Interviewer: The target is UPF0102 protein Terro_0697 from Terriglobus roseus.

Target sequence: MLALMEGSLALLERMHNRWAPLSRRPAEEQRGIDGERAAYFYLRRRGYLVVAREWTMSMLPGDVDLIAWEGEMLCFVEVKTRNDGGAFAAEFFVDEDKKAVLRRLAAAYVRQLPHVPGEMPVVATRFDVMSVYMGDGIRADVRLLRDFFR

Starting minibinder: MPKPPKNPVVRAALIEFARDVAETVLERAGTEDGEGALAQLEIIVFFFPDLPEIRELLDEVRAQ

Modelled complex:
């Protein structure tokens, strides 16, 4: 099972970056990539099926860090990388502008799901926030706030 | 133990996702991307063993 889970992460990374050449990345960018990796594995161990990473839609600003199914719940996940070991509530904060962006992207994603033409798809949706701290680089400290907003 | 989806929209979405992954397996055959896509398809079958459309996709790509 772990090998299959690792294959899923590798696929998502390759599908997202398949046109990008291999190169050294800035430290801040690499930290974000490591944080999303930790978030991905955390979600898989909790029974999520991750179906998209850094998902965008033409003509809409922003992206969704991870999109995943938890059962029949479609979860739109924001991943925040912490810079210290403290658990500040501010690290889970998503301002109203970002919430609006995420809601628009989520609606666009739901609209593209298979459905009867002329009808909106009926799918339970949720917005989750994850906080990831890499610490000394050995073990990530991952926190998940399910249903952070709607 | 995953349970089969009751919501037809969820079922259709999972099948469409699996179809996209299966197409990647074939388009990227012989590469790491194709192998990764195959592993992903196997994971979907593991999570949703009662969706014959997805199992059929896995069988088809393995036959290539």
């Amino acid at each position: 099972m772990l090998a299959l889970m690792e294959g899923s992460l590798a696929l998502l990374e390759r599908m997202h970056n398949r046109w990008a050449p291999l190169s050294r990345r800035p430290a801040e960018e690499q930290r974000g990539i490591d944080g999303e990796r930790a978030a991905y594995f955390y979600l898989r161990r909790r029974g999520y099926l991750v179906v998209a990473r850094e998902w965008t839609m033409s003509m809409l600003p922003g992206d969704v860090d991870l999109i995943a199914w938890e059962g029949e719940m479609l979860c739109f996940v924001e991943v925040k990388t912490r810079n210290d070991g403290g658990a500040f509530a501010a690290e889970f904060f998503v301002d109203e502008d970002k919430k609006a962006v995420l809601r628009r992207l989520a609606a666009a994603y739901v609209r593209q799901l298979p459905h009867v033409p002329g009808e909106m798809p009926v799918v339970a949706t949720r917005f989750d926030v994850m906080s990831v701290y890499m610490g000394d680089g050995i073990r990530a400290d991952v926190r998940l706030l399910r249903d952070f907003f709607r | 133990m995953p349970k089969p989806p009751k919501n037809p929209v969820v079922r259709a979405a999972l099948i469409e996702f699996a179809r996209d992954v299966a197409e990647t397996v074939l388009e990227r055959a012989g590469t790491e991307d194709g192998e990764g896509a195959l592993a992903q398809l196997e994971i979907i079958v593991f999570f949703f063993p009662d969706l014959p459309e997805i199992r059929e996709l896995l069988d088809e790509v393995r036959a290539q």

Designer: Every structure and change in binding here is a prediction, and none is measured.

Interviewer: What does the first step, N7L, do?

Designer: It brings a large predicted loss. The binder's N7, in a loop, hydrogen-bonds through its backbone to target E72 and also bonds to the backbone of target V122. With leucine, the binder cannot be placed reliably. Leucine's side chain cannot hydrogen-bond, so a polar anchor is probably lost.

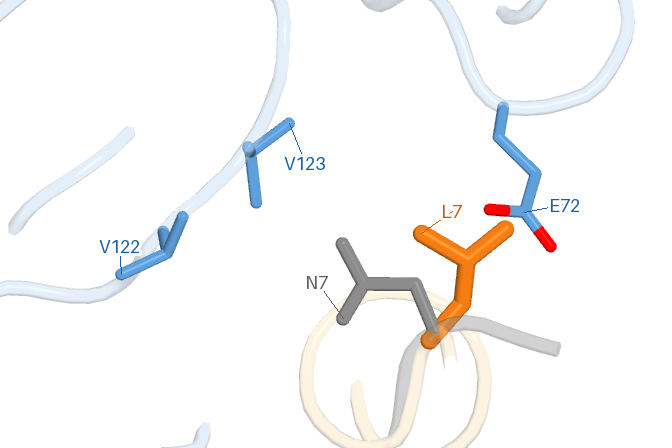
N7L laid onto the parent's pose near target E72, V122 and V123, with the old side chain gray, the new one orange and target residues blue. Dashes in these pictures mark polar contacts in a single prediction; some don't hold up in repeat predictions, and the text doesn't count them.

Interviewer: And V10Y, in helix 1?

Designer: It underperforms in silico. The parent's valine rests against target W69 and E72, while the tyrosine variant has no dependable binding position. The ring may be too bulky for that space.

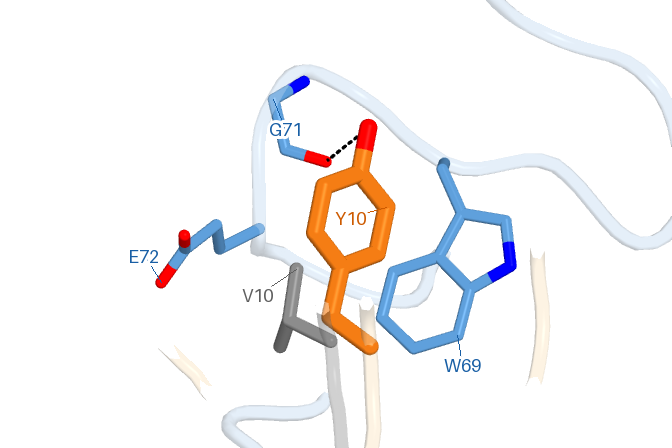
V10Y beside target W69, G71 and E72.

Interviewer: How does F48Y fare?

Designer: Predicted affinity increases greatly. The binder's F48, in the loop after helix 2, lies against target L49. Tyrosine keeps that contact, reaches target G71 and hydrogen-bonds to its backbone, while binder F47 gains contact with the target's Y48 and L49. The added hydroxyl probably secures the ring without sacrificing its packing. This becomes the parent.

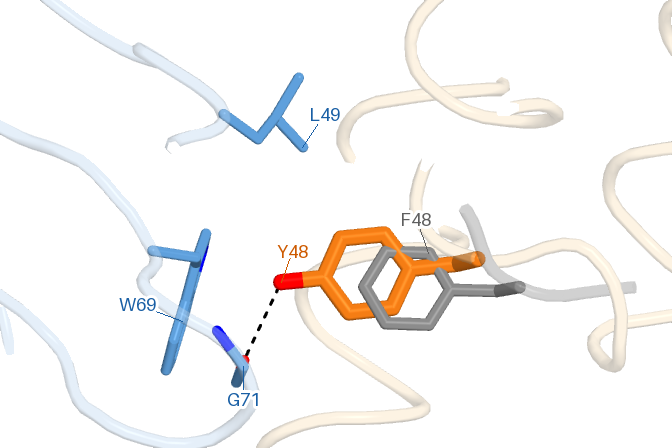
F48Y with target L49, W69 and G71.

Interviewer: What about V9G+E16K?

Designer: The pair gives a large predicted loss. In the parent's helix 1, V9 meets target L113 and P121, and E16 meets target P114. The variant's placement is uncertain. Glycine removes a nonpolar side chain and can loosen a helix, while lysine reverses a charge, so either could be responsible.

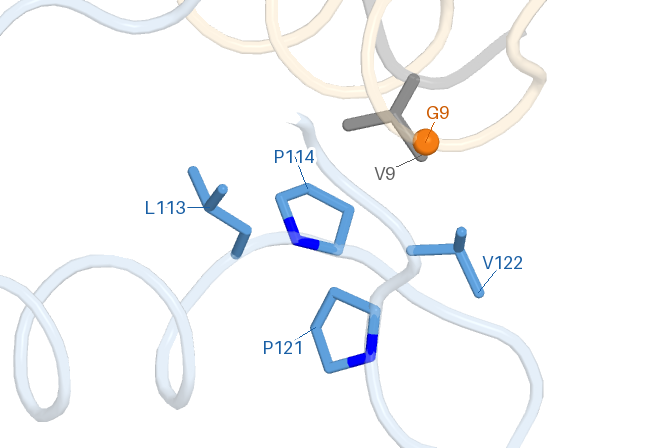
V9G near target L113, P114, P121 and V122.

Interviewer: What happens with A12I?

Designer: Predicted affinity decreases. Alanine and isoleucine both touch target P114, so the contacts don't explain it. Perhaps the branched side chain sits less comfortably in helix 1.

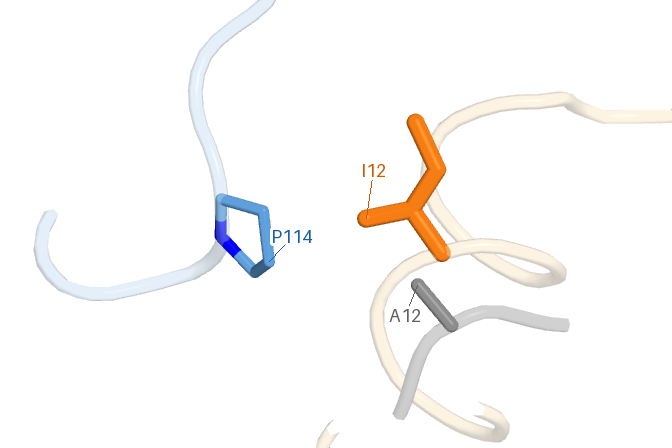
A12I next to target P114.

Interviewer: And its neighbor, with A13K?

Designer: That underperforms by a wide margin in silico. The binder's A13 also sits against target P114, and with lysine no trustworthy arrangement emerges. A long, charged side chain probably fits poorly where a methyl group meets a nonpolar surface.

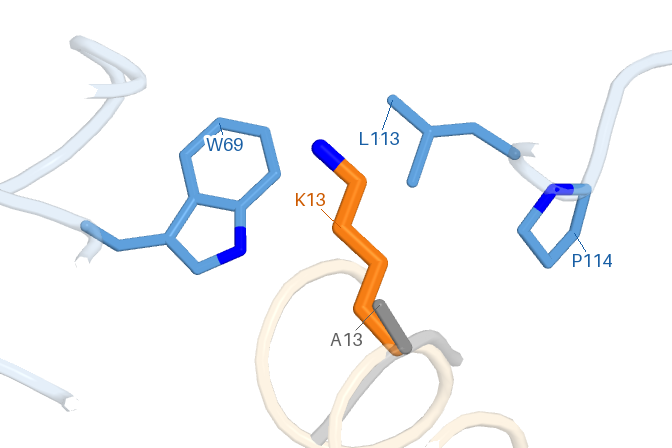
A13K among target W69, L113 and P114.

Interviewer: Where does P5V+V10E lead?

Designer: To a large predicted loss. The parent's P5 leans on target E72, and its V10 on target W69 and E72, but the variant has no clear docking position. Glutamate could repel E72, and losing proline could relax the binder's loop. This step cannot separate the two effects.

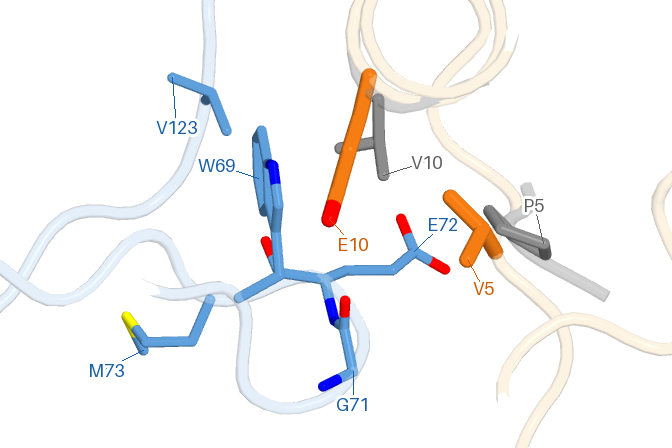
P5V+V10E laid onto the parent's pose near target W69, G71, E72 and V123.

Interviewer: What does A13S do?

Designer: It lowers predicted affinity. The binder adopts a different pose, in which serine touches target V51 and hydrogen-bonds to target W69, replacing alanine's contact with target P114. The new bond apparently does not make up for leaving the parent's arrangement.

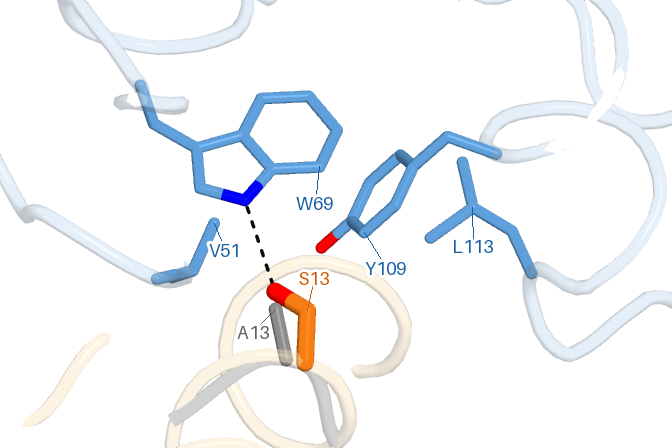
A13S, with the parent laid onto the new pose, near target V51, W69, Y109 and L113.

Interviewer: And F17M?

Designer: Predicted affinity falls sharply. F17, in the binder's helix 1, covers L49 and V51 on a target strand, and the methionine variant cannot be positioned with confidence. Both side chains are hydrophobic, which suggests that the ring's broad, rigid shape matters too.

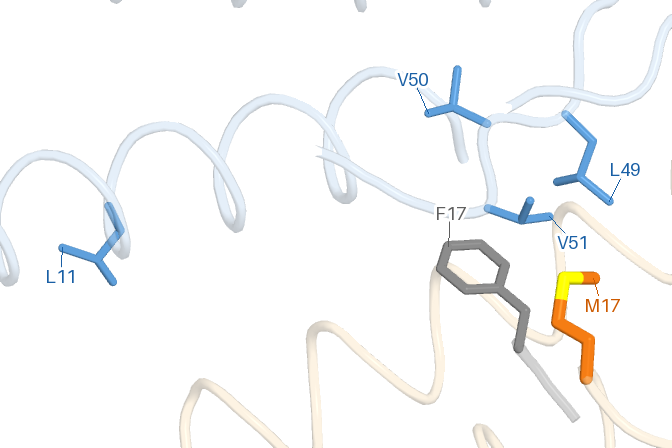
F17M facing target L11, L49, V50 and V51.

Interviewer: How does Y48Q compare with the parent?

Designer: It is a large predicted loss. The binder's tyrosine touches target L49 and bonds to the backbone of target G71, whereas glutamine makes no lasting contact. The binder moves, and its F47 loses the target's Y48 and L49. Being able to hydrogen-bond seems insufficient without a ring to position the polar group.

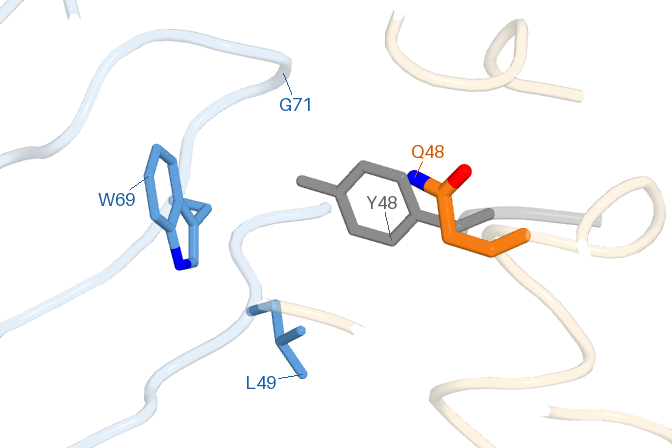
Y48Q with target L49, W69 and G71.

Interviewer: What comes of A13I+Y48M?

Designer: It underperforms badly in silico. Isoleucine keeps alanine's contact with target P114 and adds target L113, but methionine only grazes target L49 and lacks tyrosine's bond to target G71. As the binder repositions, its V9, A12 and F17 lose target L113, P114 and L49, respectively. Losing tyrosine is a plausible cause, though crowding by isoleucine may contribute.

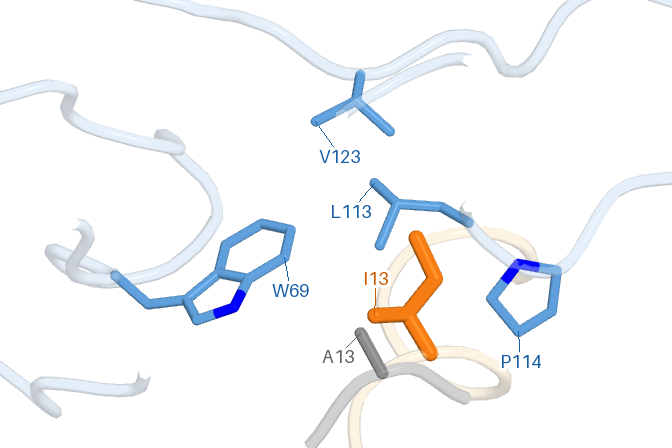
A13I among target W69, L113, P114 and V123.

Interviewer: And D20V+E35N?

Designer: Predicted affinity is essentially unchanged, so the parent stays. Neither binder position, 20 in helix 1 or 35 in helix 2, holds a consistent target contact before or after, which may be why the pair is tolerated.

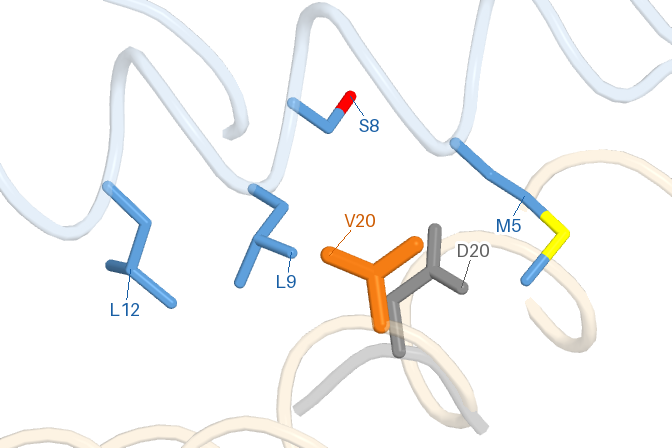
D20V with target M5, S8, L9 and L12.

Interviewer: What is the result of D33L+Y48H?

Designer: A steep drop in predicted affinity. In helix 2, the binder's D33 has no regular partner, and leucine merely brushes target M15. Histidine retains none of tyrosine's contacts with target L49 and G71. Binder P5 and K6 also lose target E72, and binder F47 loses the target's Y48. The smaller, more polar ring may be a poor stand-in, but its effect is not isolated.

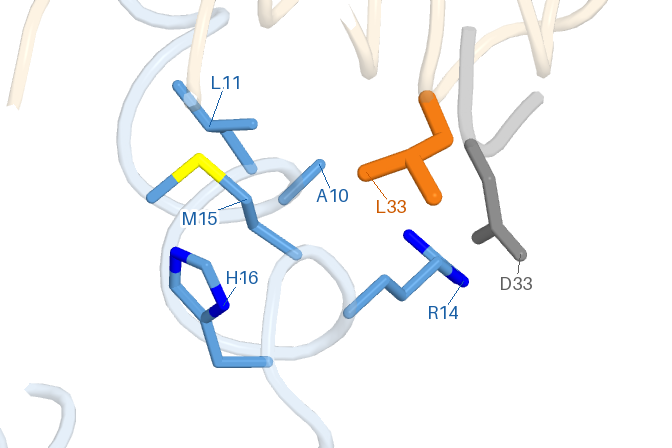
D33L near target L11, R14, M15 and H16.

Interviewer: What about A12L+F17M?

Designer: The predicted loss is large. The parent's A12 meets target P114 and its F17 meets target L49 and V51, while the variant finds no convincing placement. F17M alone already brings a large predicted loss, so this says little about leucine.

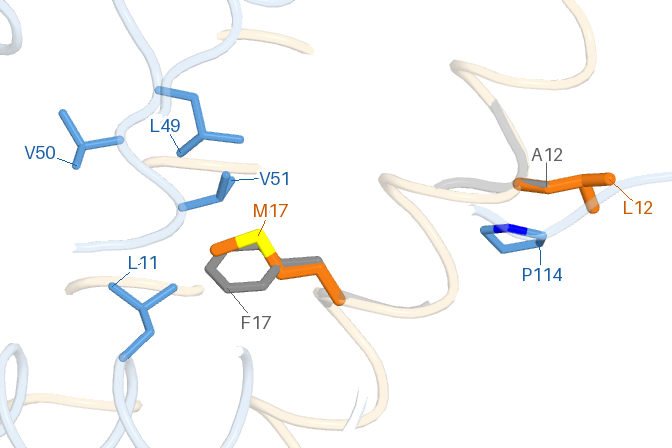
A12L+F17M laid onto the parent's pose near target L49, V51 and P114.

Interviewer: How does L14F+D33E turn out?

Designer: It underperforms the parent in silico. In helix 1, phenylalanine keeps leucine's contact with target W69 and adds target L49, while binder position 33 stays unengaged. The binder moves, bringing its P8, V9 and A13 against target E119, V116 and W69, respectively. However, its I43 loses target R44, and its F47 loses the target's Y48 and L49. The larger ring may favor helix 1 at the expense of helix 2, though D33E could play a part.

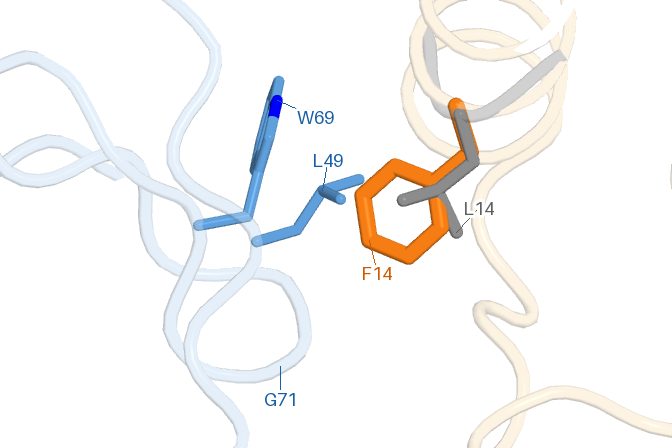
L14F, with the parent laid onto the new pose, beside target L49, W69 and G71.

Interviewer: And I43L+F46E, in helix 2?

Designer: It outperforms in silico and becomes the parent. Leucine lies against target R44 as isoleucine does, and neither phenylalanine nor glutamate at binder position 46 engages the target consistently. The pose adjusts, and binder Q40 gains target W19. Leucine suits helices, and glutamate may suit a solvent-facing site, but neither can take the credit alone.

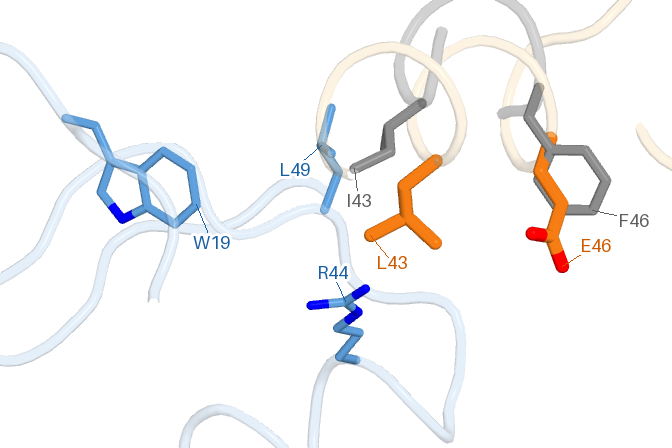
I43L+F46E with target W19, R44 and L49.

Interviewer: What does A12S do?

Designer: It makes no real difference to predicted affinity and is not kept. Serine touches target P114 just as alanine does. The binder resettles, with its F47 gaining target R44 and its Q40 losing target W19. Alongside A12I, this suggests that small size matters more than polarity here.

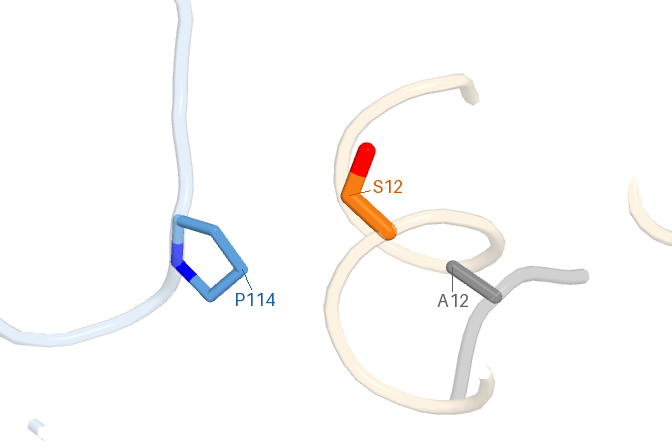
A12S next to target P114.

Interviewer: Which design is best overall?

Designer: It is the one carrying I43L+F46E+F48Y, with a large predicted gain over the start and a confidently modelled interface.

Final sequence: MPKPPKNPVVRAALIEFARDVAETVLERAGTEDGEGALAQLELIVEFYPDLPEIRELLDEVRAQ

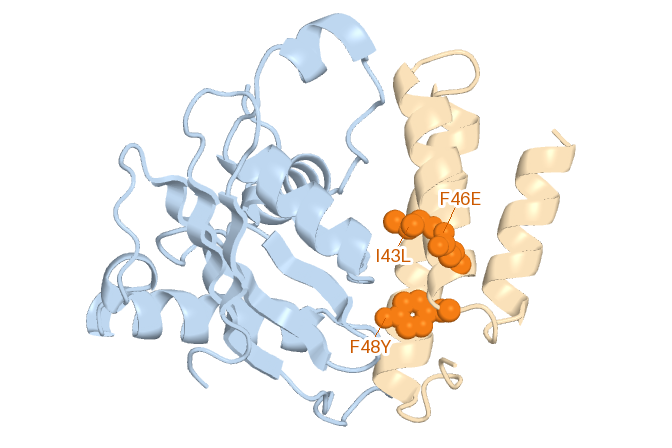
The final complex, with the target pale blue, the binder pale orange and side chains that differ from the start as orange spheres.

Interviewer: What does this target want from a binder?

Designer: The predictions favor nonpolar packing around target L49, V51, W69 and P114, bordered by hydrogen bonds. On the binder, they favor N7 bonding to target E72 and V122, a phenylalanine ring at 17 over target L49 and V51, and tyrosine at 48 reaching the backbone of target G71. Helix 1 does best with compact side chains: valine at 10, alanine or serine at 12, and alanine at 13.

Binder V9, L14, Q40, L43, I44 and F47 add packing, and binder E23 and E27 form salt bridges with target R18, though none of these is tested alone. The predictions argue against bulk at binder positions 10 and 12, lysine or serine at 13, and giving up N7, F17 or Y48.